# Designing a minibinder against a gamma carbonic anhydrase family protein

The target is a gamma carbonic anhydrase family protein from Bacillota.

Target sequence: MIRTFQNKTPEIHESAYIDETSKIIGDVEIGENSSVWCGAVIRGDLQTIKIGKNCNIQDNAVLHTGYTEALDIGDNTSVGHMAVLHGCTIKGNCVIGIGAVIMNGAVIGKNCIIGAGSLIPPGKVIEDGSVTVGNPFKIIRKASEKDLSYIKKNAQGYVELKEEYKKAELK

Starting binder: HNGNAPATEAEMLELFRRELEGKSKEVAEGAREDMTGVWREDLAAGRPLTYNEFLSLLRATITFQIIEHSQ

Folding the sequences together gives this model.
């Protein structure tokens, strides 16, 4: 479901895949080859939500803003199942793990992995190339070549998978 | 062991034995490497992990390794 709110209609690139069970509302931009999966909620009714190229917003993820904090997701970023992104900035080439929570004003640098179930508190800045786990979160290492490959494979995998879903819908 | 005291090397090794039992070789090796690195770094910085902190991070790291290797 794609819905206008207060004269703001989601602007979604034609190449993107949007699952019919997702909800996308208001001031939202979704870039080239991005995908939004089952039950995901993207609600741009307070501030702008911007999603770059080659991103995937997985099942039941929730994207919302703060009153003064927009939500910005840079290119090539995977947002895991049931993750909550609330008024934060993700600078790109990241994996946000299953069930992770990222709060208002937090900034996640490029080439980061936010481990499943992690909580990133309001205003926290995670520098480029960080691998984090846990709640409370801990940076356990700098991203290795294997970590960077994992990030790329995840994003590219979803770009390819959404094409298979489009084919299946055409029967 | 006192959960709020710094984890000793002996406690770390016992937690590895206990918590990594039954995990694949890849998961166990990755978790051991990551957690040994964190433990040594924090100790050298004068901020040693407590036993409870180490255990919590070890379990979170195991979960991360499982997911990373399940692609």
């Amino acid at each position: 479901m794609i819905r206008t709110f207060q004269n703001k209609t989601p602007e979604i690139h034609e190449s993107a895949y949007i699952d019919e069970t997702s909800k996308i509302i208001g001031d939202v931009e979704i870039g080239e080859n991005s995908s939004v999966w089952c039950g995901a909620v993207i609600r741009g009714d307070l501030q702008t939500i911007k999603i770059g190229k080659n991103c995937n917003i997985q099942d039941n993820a929730v994207l919302h803003t703060g009153y003064t904090e927009a939500l910005d997701i840079g290119d090539n970023t995977s947002v895991g199942h049931m993750a909550v992104l609330h008024g934060c900035t993700i600078k790109g080439n990241c994996v946000i793990g299953i069930g992770a929570v990222i709060m208002n004003g937090a900034v996640i640098g490029k080439n980061c992995i936010i481990g499943a179930g992690s909580l990133i508190p309001p205003g926290k800045v995670i520098e480029d190339g960080s691998v984090t786990v846990g709640n409370p979160f801990k940076i356990i290492r700098k991203a290795s070549e294997k970590d960077l490959s994992y990030i790329k494979k995840n994003a590219q995998g979803y770009v390819e998978l959404k094409e298979e879903y489009k084919k299946a819908e055409l029967k | 062991h006192n959960g709020n005291a710094p984890a000793t090397e002996a406690e770390m090794l016992e937690l590895f034995r206990r918590e990594l039992e039954g995990k694949s070789k890849e998961v166990a090796e990755g978790a051991r490497e990551d957690m040994t690195g964190v433990w040594r770094e924090d100790l050298a910085a004068g901020r040693p992990l407590t036993y409870n902190e180490f255990l919590s991070l070890l379990r979170a790291t195991i979960t991360f390794q499982i997911i990373e290797h399940s692609q």

All structures and binding effects here are computed predictions, not measurements.

## Mutant 1

Problem: The starting binder, the first parent, has no reliable pose and thus no dependable contacts. What does D34->S/F64->R, in its helices 2 and 3, do?

Solution: Predicted affinity decreases, so the parent stays. The mutant's placement is also uncertain, leaving no contacts to explain the result.

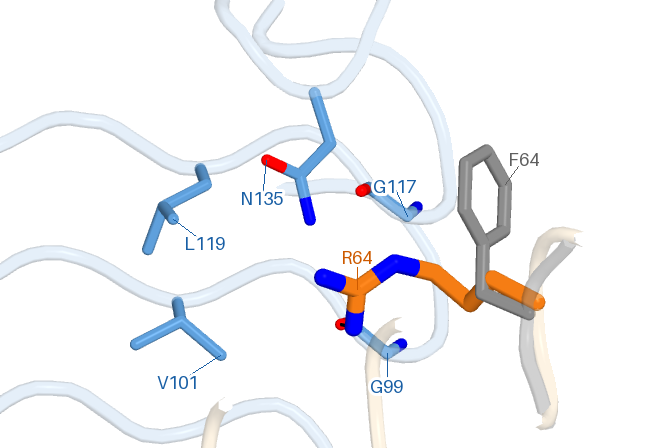
F64->R near target V101, L119 and N135, with the old binder laid onto the new pose (old side chain gray, new orange, target residues blue). In every panel, a dashed line is a polar contact in that particular model; the text goes by what most predictions agree on, which may be fewer bonds.

## Mutant 2

Problem: Does D42->A/L57->M, removing a charge from helix 2 and adding flexibility in helix 3, help the unplaced parent?

Solution: No, predicted affinity decreases. Neither binder docks reliably, so the cause is unclear.

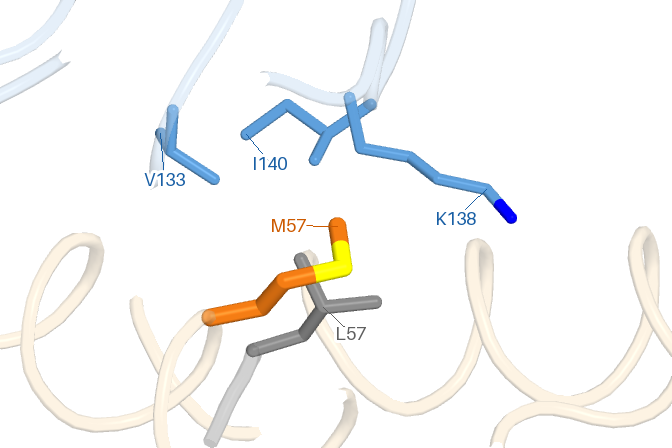
L57->M near target V133, K138 and I140.

## Mutant 3

Problem: V38->A/A60->G/I67->V/E68->A shortens side chains in the same helices, all without established partners. What follows?

Solution: A decrease in predicted affinity follows. The pose remains unresolved, and no single swap can be blamed.

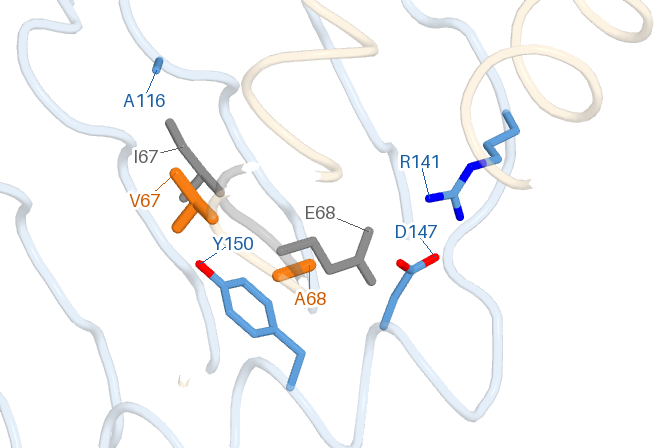
E68->A and I67->V near target A116, R141, D147 and Y150.

## Mutant 4

Problem: How does the starting binder respond to A60->I/F64->K, which adds bulk and a positive charge to helix 3?

Solution: Its predicted affinity decreases, again without a trustworthy pose to show why.

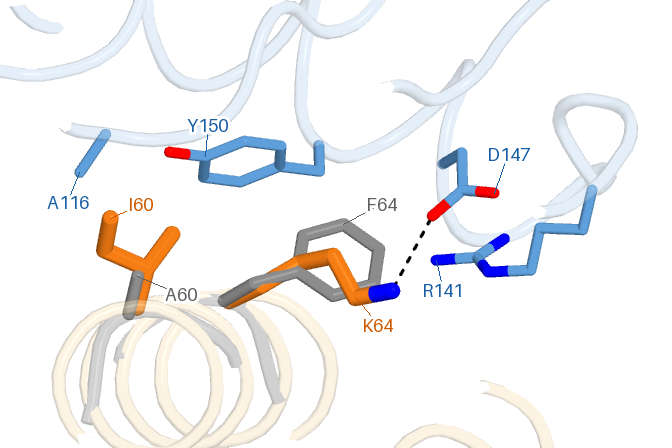
F64->K and A60->I near target A116, R141, D147 and Y150, with the old binder laid onto the new pose.

## Mutant 5

Problem: D34->Y/A60->T enlarges two residues whose contacts are still unknown. Which way does the prediction move?

Solution: Predicted affinity decreases, and the starting binder remains the parent. Comparing such uncertain poses says little about chemistry.

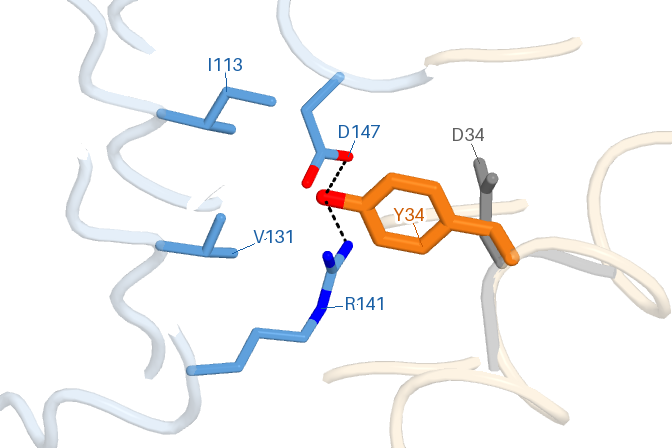
D34->Y near target I113, V131, R141 and D147, with the old binder laid onto the new pose.

## Mutant 6

Problem: I67->A/E68->M trims one helix 3 residue and removes its neighbor's charge. Neither has known contacts. What happens?

Solution: Predicted affinity increases, and this becomes the parent. A credible pose appears: M68 rests against K146, D147 and Y150 on a target helix, while A67 grazes Y150. Methionine may suit a spot where glutamate would be repelled by D147, and alanine may make room, but their contributions cannot be separated.

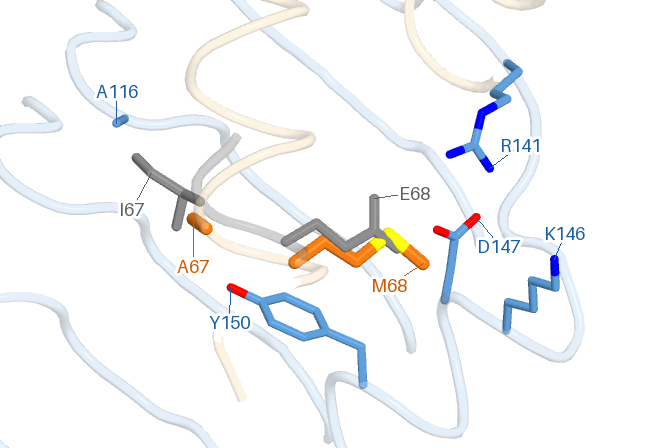
E68->M and I67->A near target K146, D147 and Y150.

## Mutant 7

Problem: The binder's terminal Q71 lies against target Y150. What is the effect of Q71->N?

Solution: Predicted affinity is essentially unchanged, and the parent stays. N71 only brushes target N154, suggesting that the former contact is dispensable.

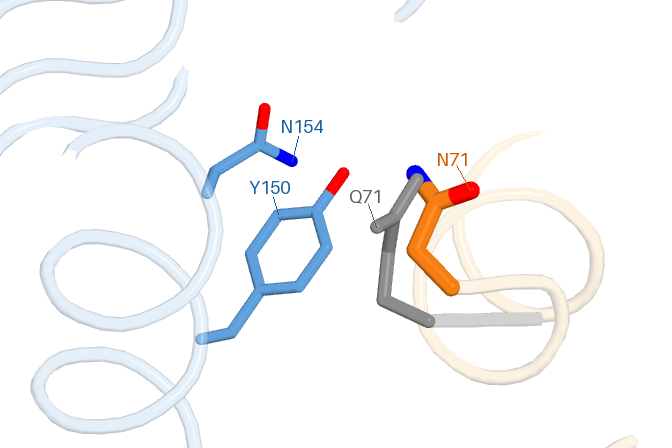
Q71->N near target Y150 and N154.

## Mutant 8

Problem: Binder F64 covers the target's hydrophobic I113, V131 and V133, while M68 meets target K146, D147 and Y150. How does F64->Y/M68->F fare?

Solution: Predicted affinity decreases and the pose becomes unreliable, so both swaps are dropped. The hydroxyl may suit the nonpolar patch poorly, or a rigid ring may fit less well than methionine.

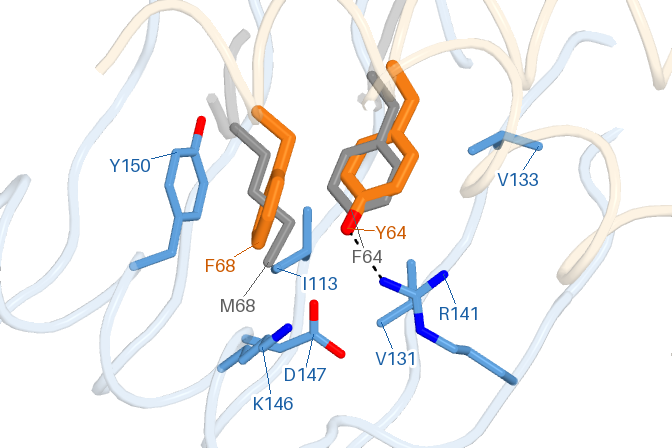
F64->Y and M68->F near target I113, V131, V133, K146, D147 and Y150.

## Mutant 9

Problem: In helix 3, T61 skims target V133 and I140, and H69 has no lasting partner. What does T61->V/H69->N do?

Solution: It increases predicted affinity, and both swaps carry forward. V61 settles against target I140, and N69 lightly meets target K146. A methyl in place of a hydroxyl plausibly suits isoleucine, though either swap could be responsible.

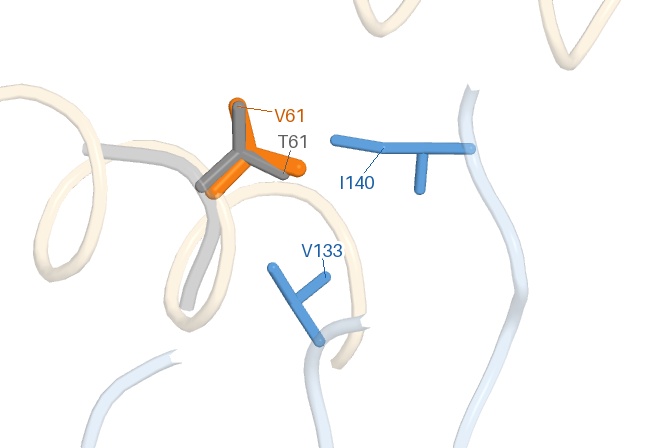
T61->V near target V133 and I140.

## Mutant 10

Problem: Binder V61 sits against target I140, and A67 just reaches target Y150. What comes of enlarging both with V61->L/A67->W?

Solution: Predicted affinity decreases sharply, and the parent is kept. No dependable pose remains, possibly because of crowding, especially by tryptophan.

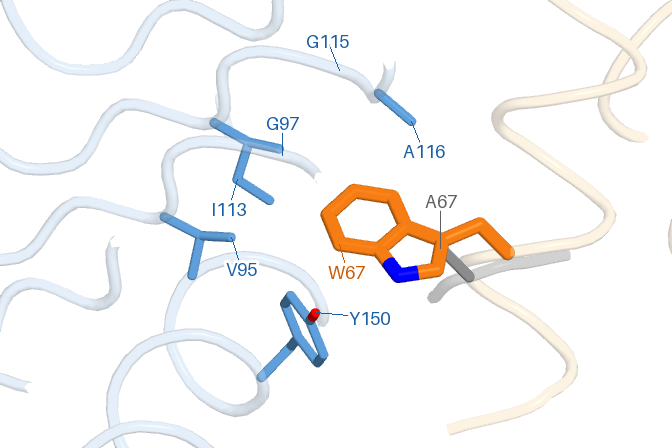
A67->W near target I113, G115, A116 and Y150.

## Mutant 11

Problem: Binder D34 lies against I140 and R141 on a target strand, forming a salt bridge with R141. Binder N69 grazes target K146. What about D34->W/N69->R?

Solution: This mutant shows a large decrease in predicted affinity, loses its reliable pose and is discarded. Tryptophan cannot form the salt bridge, and arginine may repel K146, so either could contribute.

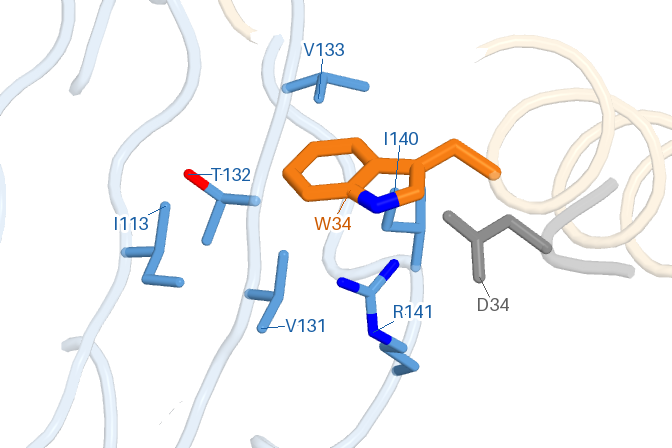
D34->W near target V131, V133, I140 and R141.

## Mutant 12

Problem: Binder F64 contacts target I113, V131 and V133. What does F64->D alone do?

Solution: Predicted affinity decreases steeply, so F64 stays. The binder no longer docks convincingly, probably because a charged group is costly to bury against hydrophobic residues.

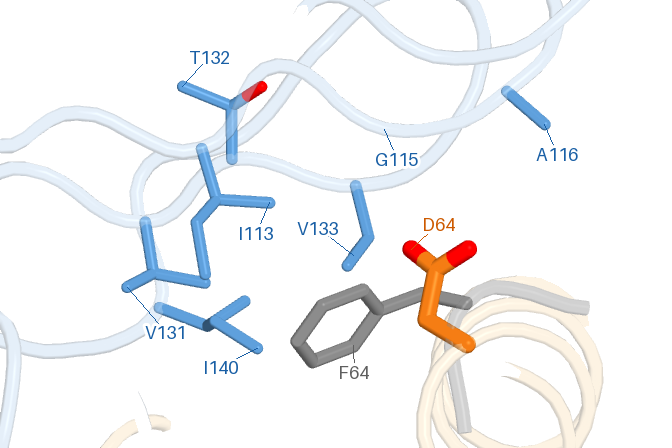
F64->D near target I113, V131 and V133.

## Mutant 13

Problem: Binder D34 touches target I140 and pairs with target R141. How does the small, neutral replacement D34->S compare?

Solution: The decrease in predicted affinity is large, and D34 is retained. With this swap alone the pose becomes uncertain, suggesting that the salt bridge anchors the binder.

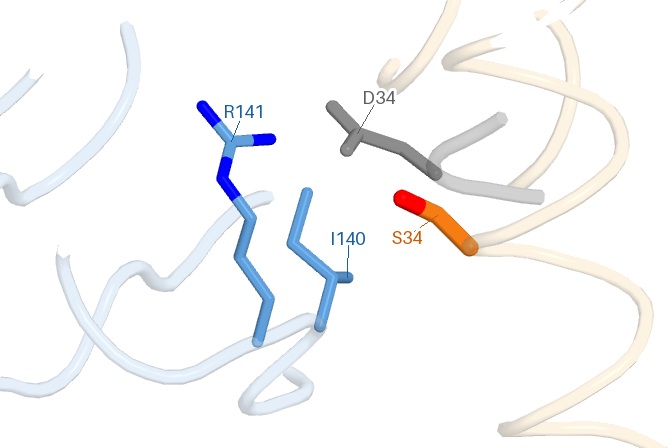
D34->S near target I140 and R141.

## Mutant 14

Problem: In helix 3, L57 leans on target K138 and A60 on target V133. What results from L57->V/A60->G?

Solution: Predicted affinity decreases, leaving the parent in place. V57 still meets K138, but G60 only skims target V133 and G134. Lost methyl packing is a possible cause, and both replacements also favor helices less.

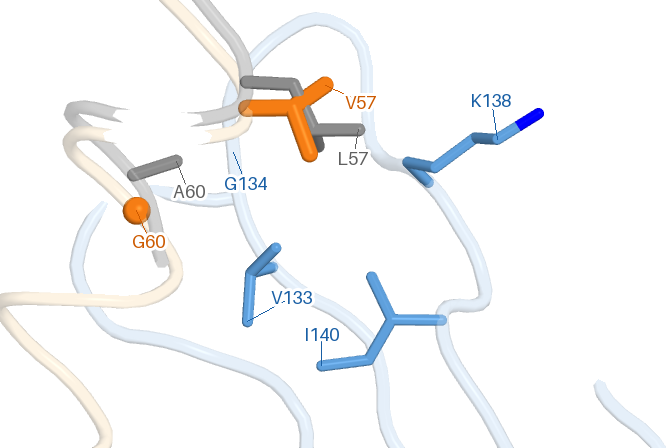
L57->V and A60->G near target V133, G134, K138 and I140.

## Mutant 15

Problem: S56, in helix 3, makes glancing contact with target N135. What does S56->A change?

Solution: Predicted affinity decreases, so serine stays. A56 has no persistent partner. The hydroxyl may offer a useful polar contact, though no hydrogen bond is established.

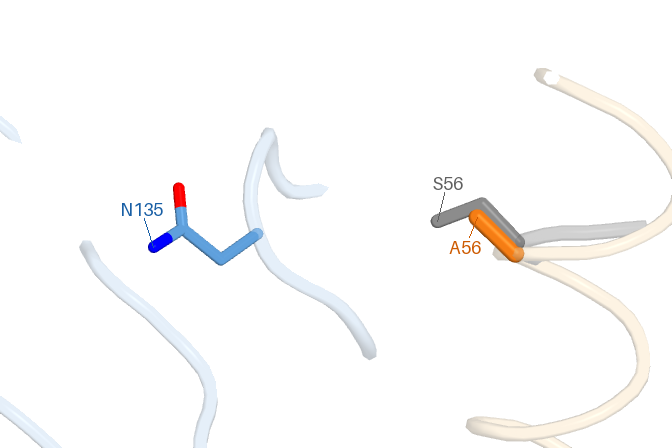
S56->A near target N135.

## Mutant 16

Problem: Binder F64 spans target I113, V131 and V133. How does the smaller, nonaromatic F64->L perform?

Solution: Predicted affinity increases, making this the parent. L64 keeps only the contact with V133, so broader contact cannot explain the gain. Leucine may fit more comfortably while remaining hydrophobic.

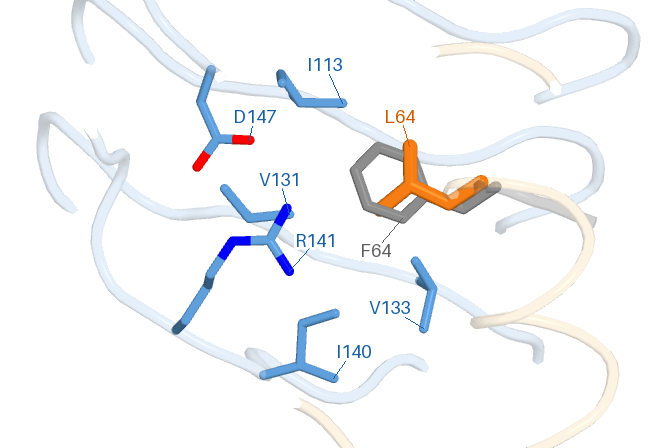
F64->L near target I113, V131 and V133.

## Mutant 17

Problem: Binder L13, in helix 1, and E21, in a loop, make no regular target contact. What does L13->E/E21->A do?

Solution: Predicted affinity holds about level, and neither swap is adopted. Both new residues stay off the interface, which may explain the indifference.

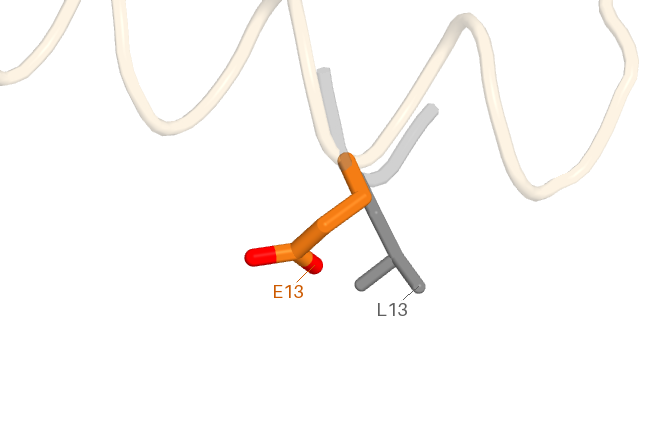
L13->E, with no target residue close enough to draw.

## Mutant 18

Problem: A7->V/L13->E/R47->K/I66->E alters two loop sites and helices 1 and 3, all without lasting target contacts. What is the outcome?

Solution: Predicted affinity increases, and all four swaps are kept. None gains a steady partner, so contacts do not explain the result, and no single swap can be credited.

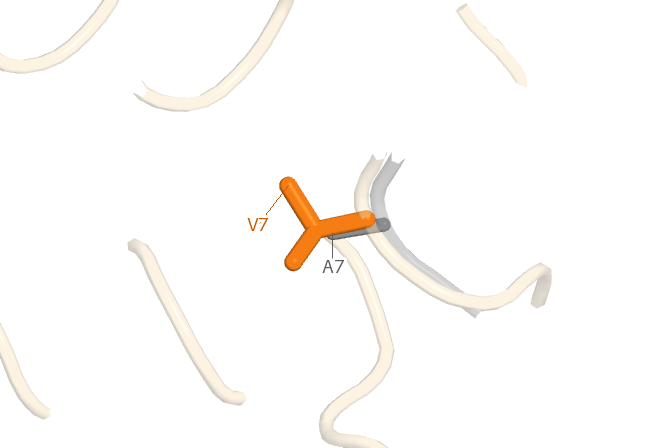
A7->V, with no target residue close enough to draw.

## The best design and what the target wants

Mutant 18 is the best overall, with a confidently modelled interface and far higher predicted affinity than the start. It carries A7->V/L13->E/R47->K/T61->V/F64->L/I66->E/I67->A/E68->M/H69->N.

Final binder: HNGNAPVTEAEMEELFRRELEGKSKEVAEGAREDMTGVWREDLAAGKPLTYNEFLSLLRAVITLQEAMNSQ

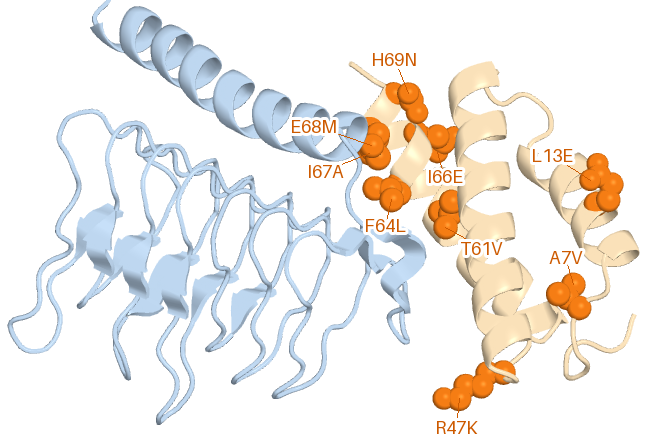
The final complex, with the target pale blue, the binder pale orange and side chains that differ from the start as orange spheres.

The predictions favor a binder that lays modest hydrophobic side chains on the target's strands: V38 and V61 against target I140, A60 and L64 against target V133, and L57 along target K138. At binder position 64, leucine is preferred to phenylalanine, and aspartate is strongly disfavored.

Acidic binder residues complement the target's nearby positive charges. D34 pairs with R141 and is the best-supported anchor, while D42 pairs with K138 but is never tested alone.

Against the target helix, the models favor a small A67 and a flexible, nonpolar M68 contacting target K146, D147 and Y150. Binder N69 hydrogen-bonds to K146 in the final model. Elsewhere, serine is preferred to alanine at binder position 56.

The predictions argue most clearly against removing the binder's acid at 34 or placing one at 64. Extra bulk at 61 and 67, tyrosine at 64 with phenylalanine at 68, and shrinking 57 and 60 also look unfavorable, although that evidence comes only from combined swaps.